The target is a killer toxin Kp4 domain-containing protein: MRYSVLLVLAAGLLAEAATLDNCRGGLTYCGQGLLRKGNYYADIINSLSAAGQSTDQDHVNFSLFLCRGNDDVPFQRFCGAGRCVDGGAGRSDYCS

The starting binder is a nanobody: DVQLVESGGGLVQPGGSLRLSCAASGFIDSILYMGWFRQAPGKEREFIGAIRIRLGDTFYAVSVKGRFTISRDNSKNTLYLQMNSLRPEDTAVYYCAALMAVPGPSGYFTQYWGQGTLVTVSS

Structure prediction before any mutation:
Amino acid sequence: MRYSVLLVLAAGLLAEAATLDNCRGGLTYCGQGLLRKGNYYADIINSLSAAGQSTDQDHVNFSLFLCRGNDDVPFQRFCGAGRCVDGGAGRSDYCS
Amino acid sequence: DVQLVESGGGLVQPGGSLRLSCAASGFIDSILYMGWFRQAPGKEREFIGAIRIRLGDTFYAVSVKGRFTISRDNSKNTLYLQMNSLRPEDTAVYYCAALMAVPGPSGYFTQYWGQGTLVTVSS
Repeated sequence: MRYSVLLVLAAGLLAEAATLDNCRGGLTYCGQGLLRKGNYYADIINSLSAAGQSTDQDHVNFSLFLCRGNDDVPFQRFCGAGRCVDGGAGRSDYCS
Repeated sequence: DVQLVESGGGLVQPGGSLRLSCAASGFIDSILYMGWFRQAPGKEREFIGAIRIRLGDTFYAVSVKGRFTISRDNSKNTLYLQMNSLRPEDTAVYYCAALMAVPGPSGYFTQYWGQGTLVTVSS
């Protein structure tokens, strides 16, 4: 009864992860885009810290992060203040 | 504009506990997240944990998970950090932070910071 357990949402995690906050795996996002999409602030901060980057608001908003589809968003690069561009629906973001 | 004021820092022995408070005032209705960071001398600012205001869920750094707890008093607009089982390596200035949306054509998010409260853990 694996489907019954998933339907009961015993862990609760699947419903929250699947319905609210997921970026699309394989795409690259500006931090500001992730923050608009969902609950990514802690993930962004952790990713910047792990990469030895500043965690100031410019790095939070204007860095590129790779989405792995499970709230794992490793830092790719810092674009510079105001220089991270939304690539549009279904497309990776980029630095200007 | 948001103002954040931390309190509750001090001297504590290893194994002890402290509770930090962060009072938020001003234009607080637009706060999306509140959280705690710390900075030891000569080190980078380290994330401790955060709460998403609308949903109330909490997130913690691995270094403090199980020892530190974030909670909030909505009636007083106050964020708390309960620190248990304190160690000398927890010695730092602790900062409260808030994340807010900034209106504009591109839209982005601004971090607001308190001035910090010193926690010293020494034997």

The site is largely helical, offering target L35, R36, Y41, I45, Q57 and N61, with loops adding N39, T55 and D56. The nanobody meets it with its three binding loops, CDR1 to CDR3, and part of its framework. Numbering runs sequentially along each chain, not by an antibody scheme. All structures and binding effects here are computed, not measured. Each variant is compared with the parent sequence, the best design so far.

How does F59→Y + L99→D + T110→A look for binding? Poor; predicted binding deteriorates. In the parent sequence, F59 rests on target N39 and A42, L99 on target L35 and Y41, and T110 on target Q57. The variant cannot be placed reliably, but burying aspartate's charge against a hydrophobic patch is a plausible cost.

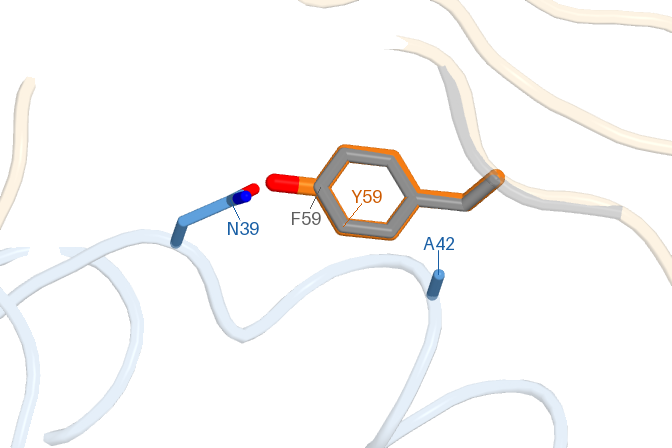
F59→Y is overlaid on the parent pose near target N39 and A42, with the old side chain gray, the new one orange and target residues blue. Here and below, any dashes link polar atoms that lie close in one sampled model; the discussion ignores those that don't recur across predictions.

True or false: S106→G + Q111→F would boost affinity. False; predicted affinity goes down. Binder S106 hydrogen-bonds to target R36 through its backbone, while Q111's side chain bonds to target Y41 and the backbone of T55 and Q57. The new pose is uncertain, but a phenyl ring cannot make those side-chain bonds, and glycine may loosen CDR3.

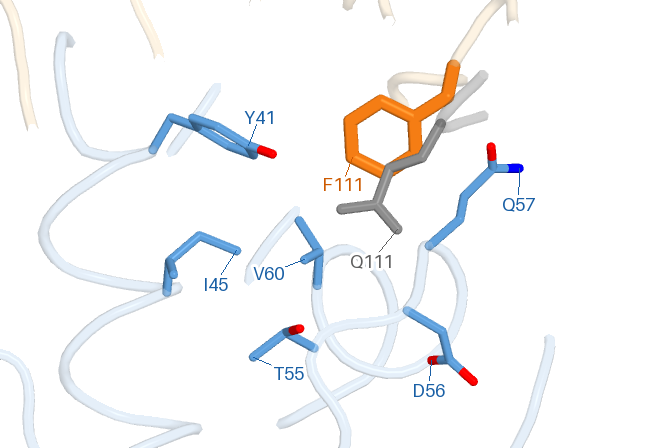
Q111→F is shown with target Y41, T55 and Q57.

Is F59→Y + G107→A + Q111→R a gain-of-affinity combination? No, it reduces computed affinity, and no dependable pose emerges. Arginine may be too long for Q111's hydrogen bonds, and alanine could disturb the loop where G107's backbone bonds to target R36.

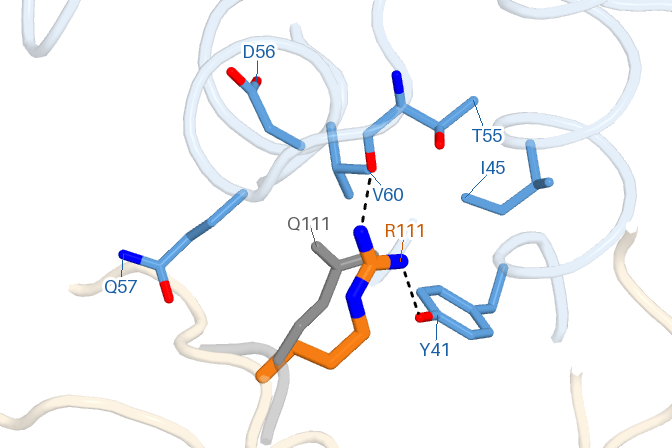
Q111→R appears beside target Y41, D56 and Q57.

Does binding survive T110→H + Q111→S intact? No, it is predicted to weaken. Both original CDR3 residues lean on target Q57. The new contacts are unresolved, though serine is probably too short to span target Y41 and T55 as glutamine does.

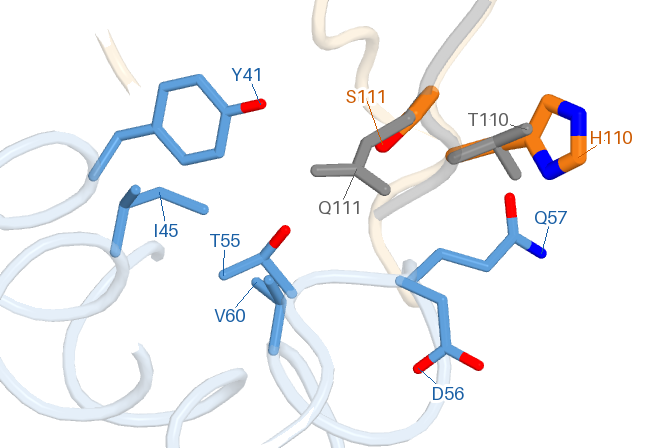
T110→H + Q111→S is overlaid on the parent pose near target Y41, T55 and Q57.

Does T110→K + Q111→M make this a better binder? No, a worse one, by prediction. With no trustworthy pose, chemistry is the only guide: methionine has roughly glutamine's reach without its hydrogen-bonding amide, and lysine puts a long, charged chain where compact threonine meets target Q57.

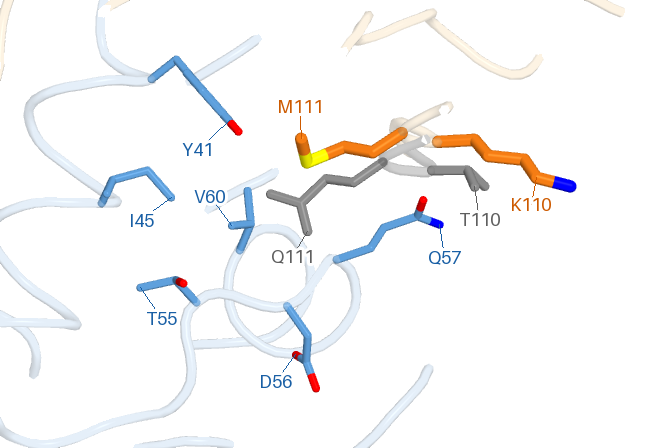
T110→K + Q111→M is drawn with target Y41, T55 and Q57.

How does Y33→F + F109→Y + Q111→Y look for binding? Promising: predicted binding improves. Binder Y111 keeps the hydrogen bonds to target Y41 and the T55 backbone, gives up the one to Q57's backbone, and adds packing against Y41 and D56. Binder Y109 retains phenylalanine's contacts with target Q32, L35, R36 and N61. In CDR1, F33 lets go of target N39 but stays on Y41.

Elsewhere, binder T110 gains a hydrogen bond to target Q57, and framework F37 leaves target I45. Pairing a ring with a hydroxyl at 111 is an attractive explanation, although no substitution is tested alone. This variant becomes the parent sequence.

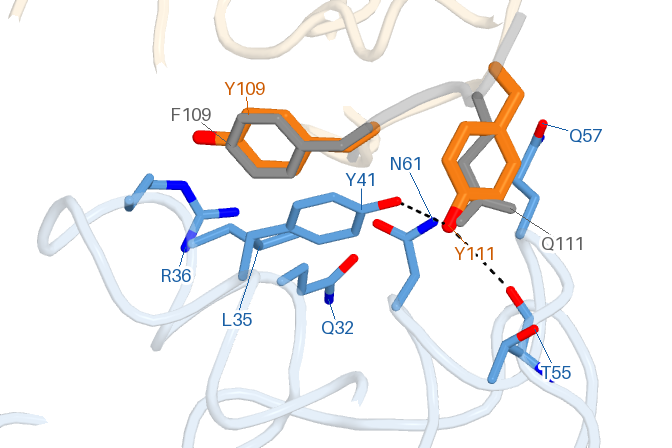
F109→Y + Q111→Y is shown with target L35, R36, Y41 and Q57.

True or false: L99→Y + G107→K + T110→R would boost affinity. False; computed affinity drops sharply, and the binder's placement is unclear. Tyrosine may crowd the spot where L99 meets target Y41, while lysine brings positive charge toward target R36.

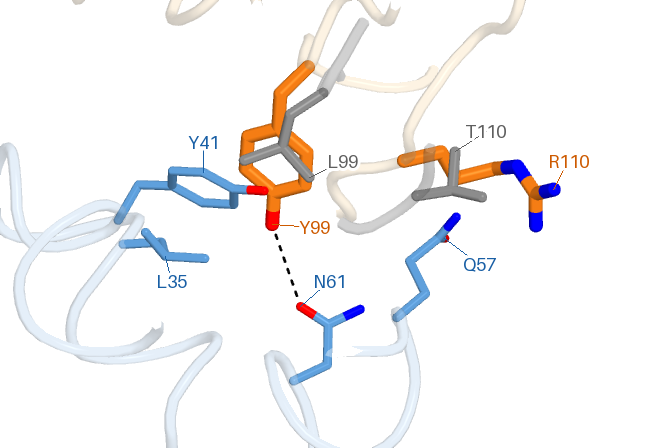
L99→Y + T110→R appears with target L35, Y41 and Q57.

Is R52→N + T110→S a gain-of-affinity pair? Yes, predicted affinity improves. In CDR2, R52 simply lies against target N39, whereas the shorter N52 hydrogen-bonds to it. Binder S110 keeps its bond to target Q57 but loses threonine's packing. The new polar match at 52 may be what helps, and both substitutions are carried forward.

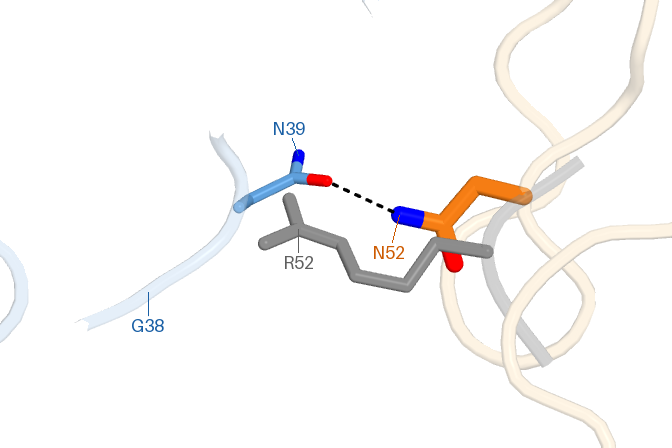
R52→N is shown beside target G38 and N39.

Does binding survive F33→Y + Y109→F + Y111→M intact? No, it is predicted to weaken greatly. The first two substitutions restore starting residues, while methionine removes the ring and hydroxyl that engage target Y41, T55 and D56. That loss is a reasonable suspect, though there is no reliable pose to check.

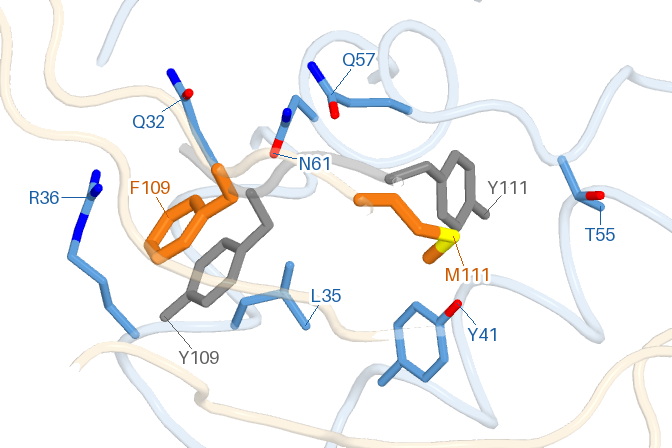
Y109→F + Y111→M is drawn with target R36, Y41 and T55.

Does R54→I + S110→K + Y111→M make this a better binder? No, a far worse one in the predictions, with unsettled geometry. Binder R54 has no consistent target contact to lose, so suspicion falls on disrupting the hydrogen bonds from S110 and Y111 to target Q57, Y41 and T55.

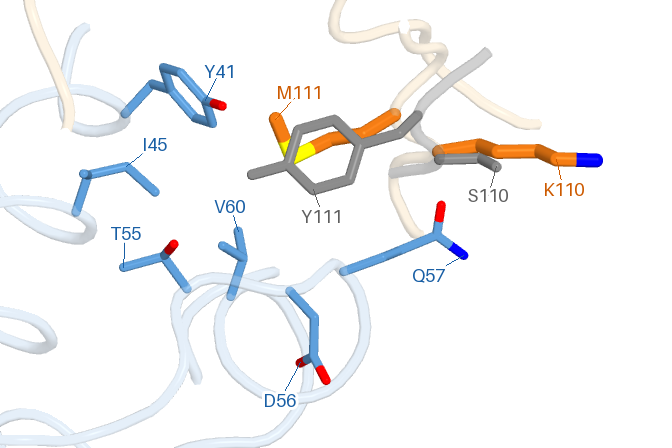
S110→K + Y111→M appears beside target Y41, T55 and Q57.

How does F59→L + Y108→F look for binding? Very poor; modelled binding deteriorates sharply. In the parent sequence, F59 covers target Y41, A42 and I45, and Y108 lies against target Q32, N61 and F62. The variant sheds a ring and a hydroxyl, but without a credible pose the size of the drop goes unexplained.

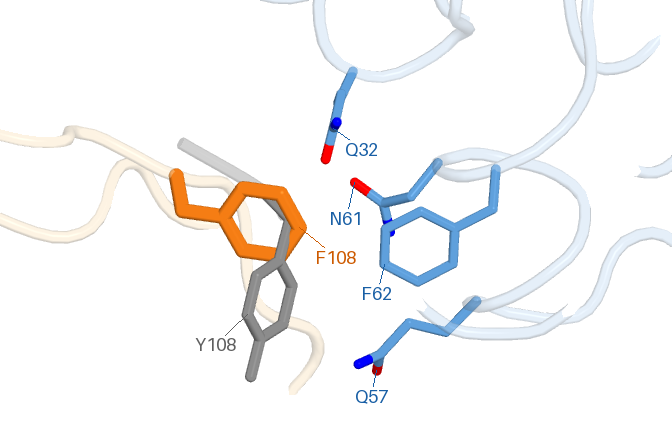
Y108→F is overlaid on the parent pose near target Q32, N61 and F62.

True or false: L55→W + Y111→N would boost affinity. False; predicted affinity falls steeply. Binder L55 only grazes target N39, and tryptophan adds considerable bulk there. The new arrangement is uncertain, but asparagine probably lacks the reach and surface that Y111 offers target Y41, T55 and D56.

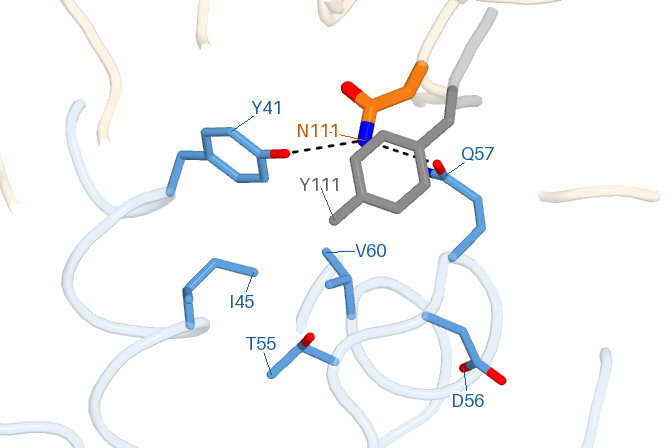
Y111→N is shown with target Y41, T55 and D56.

Is G107→R + S110→R + Y111→N a gain-of-affinity combination? No, it greatly reduces computed affinity. Binder R107 keeps the backbone bond to target R36 and packs against it, but brings two positive charges close together. Binder R110 touches target Q57 without serine's hydrogen bond, and N111 retains only the bond to target Y41. The pose also shifts: binder F59 leaves target Y41 and I45, and fresh contacts with target N39 and A42 apparently cannot compensate.

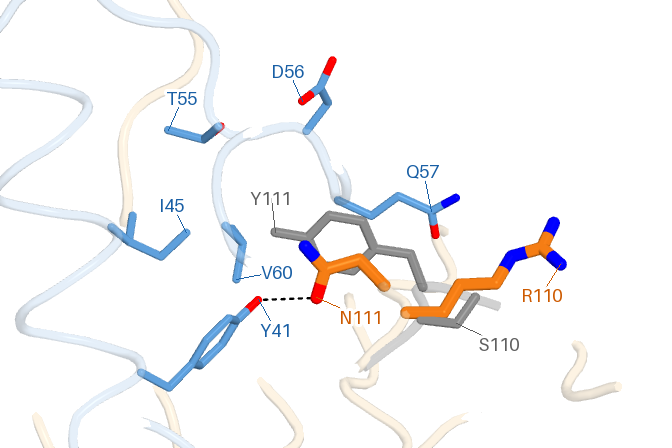
S110→R + Y111→N is drawn with target Y41, D56 and Q57.

Does binding survive L99→Y + Y109→I + Y111→T intact? No, it is expected to weaken severely. No convincing pose emerges, but short, branched side chains seem ill suited to replace the rings lying on target L35, R36 and Y41. The larger residue at binder position 99 may also fit badly.

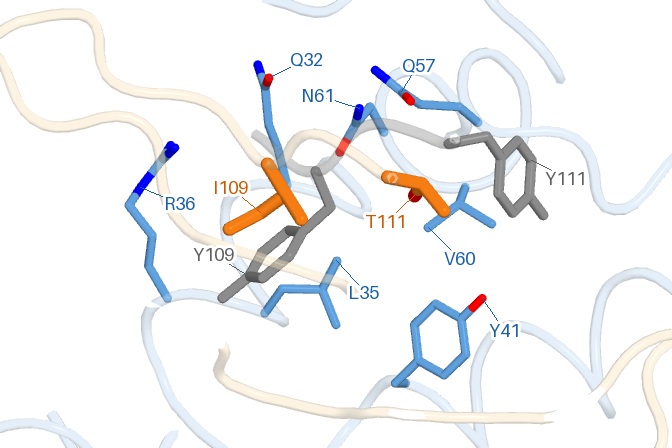
Y109→I + Y111→T appears with target L35, R36, Y41 and Q57.

Does F33→Y + A50→F + Y109→P make this a better binder? No, it is predicted to be much worse. The contacts cannot be resolved, but proline lacks both an aromatic ring and a backbone NH, threatening Y109's packing and its backbone bond to target N61. Phenylalanine may also overfill the space where binder A50 brushes target Y41.

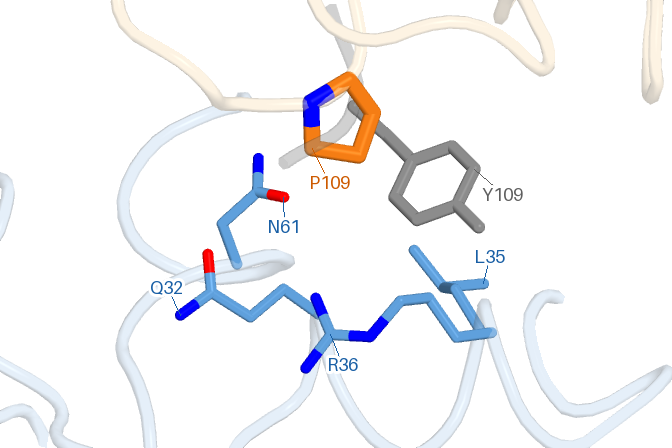
Y109→P is overlaid on the parent pose near target Q32, L35, R36 and N61.

How does F59→L + G107→Y look for binding? Poor; predicted binding deteriorates. Binder L59 still reaches target A42 and I45 but no longer Y41. Binder Y107 leans on target R36 without glycine's backbone hydrogen bond, and neighboring Y108 loses touch with target Q32. Either substitution could be responsible.

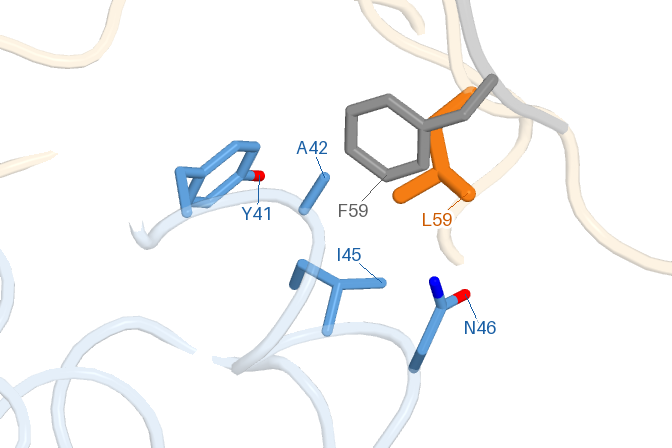
F59→L is shown with target Y41, A42 and I45.

True or false: L99→H + Y108→E + Y109→K would boost affinity. False; computed affinity plunges, leaving no clear pose. The original side chains pack against a surface that includes target L35, Y41 and F62, where polar or charged replacements are probably costly to bury. Lysine may also be repelled by target R36.

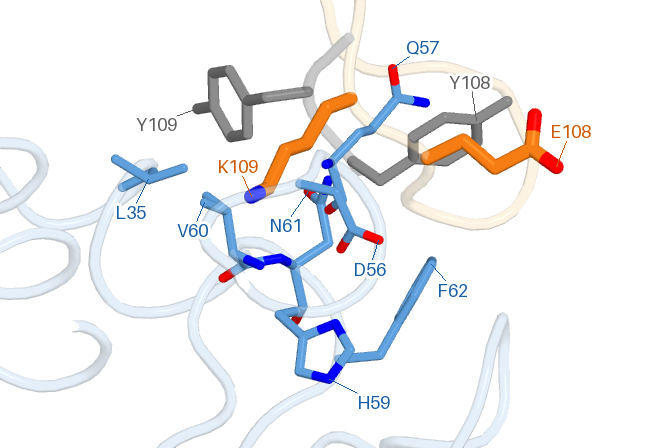
Y108→E + Y109→K is overlaid on the parent pose near target L35, N61 and F62.

Is S106→D + G107→Q + S110→T a gain-of-affinity combination? Yes, predicted affinity improves. Binder Q107 preserves the backbone bond to target R36 and adds packing against it without a positive charge. Where S106 had no consistent contact in the parent sequence, D106 lightly touches target Q32 and R36, perhaps drawn by arginine's opposite charge. Binder T110 keeps the bond to target Q57, though Y108 slips off target F62. All three substitutions are carried forward, with their separate contributions unknown.

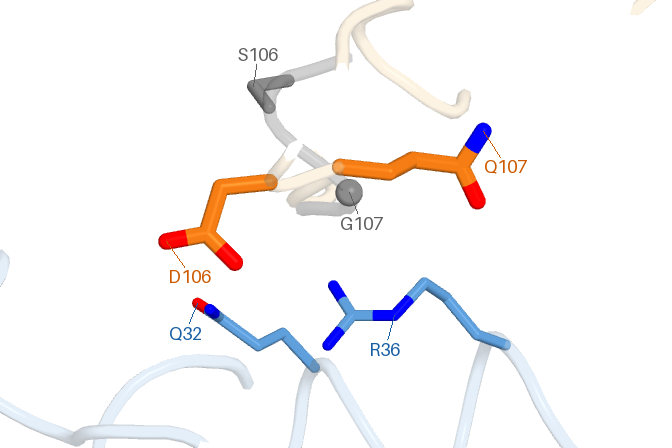
S106→D + G107→Q appears beside target Q32 and R36.

Does binding survive M100→V + Y109→F + Y111→M intact? No, modelled binding weakens greatly. Binder position 100 makes no lasting target contact either way. F109 packs as before but loses the hydrogen bond that Y109 now makes to the backbone of target R36. Binder M111 holds only target Q57, giving up Y41, T55 and D56. Binder F47 and F59 also lose packing, while F33, A50 and N52 gain some. The pattern suggests that the tyrosines supply useful polar bonds as well as bulk.

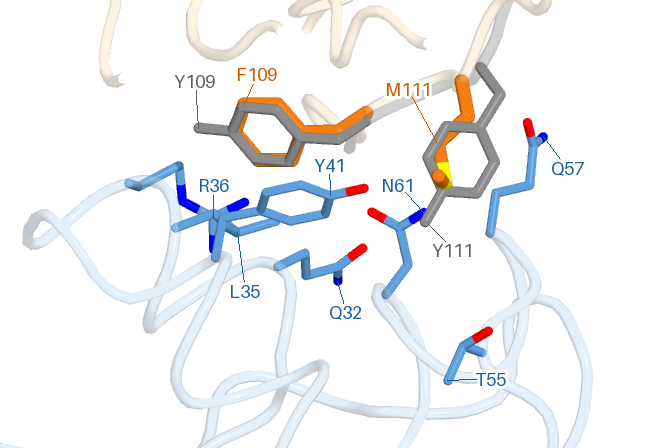
Y109→F + Y111→M is shown with target R36, Y41, T55 and Q57.

The best design overall, predicted to bind far better than the start, carries Y33→F + R52→N + S106→D + G107→Q + F109→Y + Q111→Y: DVQLVESGGGLVQPGGSLRLSCAASGFIDSILFMGWFRQAPGKEREFIGAINIRLGDTFYAVSVKGRFTISRDNSKNTLYLQMNSLRPEDTAVYYCAALMAVPGPDQYYTYYWGQGTLVTVSS

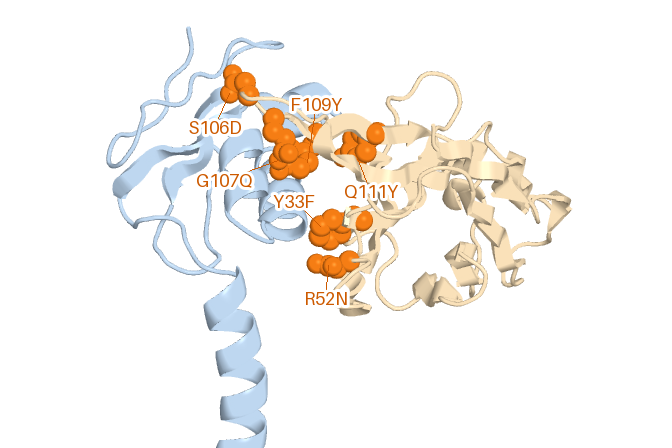
The final complex shows the target in pale blue and the binder in pale orange, with side chains that differ from the start as orange spheres.

For this target, the predictions favor a CDR3 that combines aromatic packing with hydrogen bonds. Tyrosine at binder position 111 engages target Y41 and T55 through Q57, while tyrosine at 109 covers target Q32, L35 and R36, with Y108 alongside. A small hydroxyl-bearing residue at 110, serine or threonine, suits target Q57. Neutral glutamine at 107, accompanied by aspartate at 106, suits target R36. Around these, the favored binder keeps hydrophobic F33, F47, F59 and L99 over the patch formed by target Y41 and I45, and offers N52's amide to target N39.

The predictions disfavor variants with positive charge at binder positions 107 or 110, polar or bulkier replacements for L99, loss of the ring at 59 or 109, or a side chain at 111 that cannot bridge target Y41 and T55. Because every variant changes several residues, these preferences are inferences from combinations.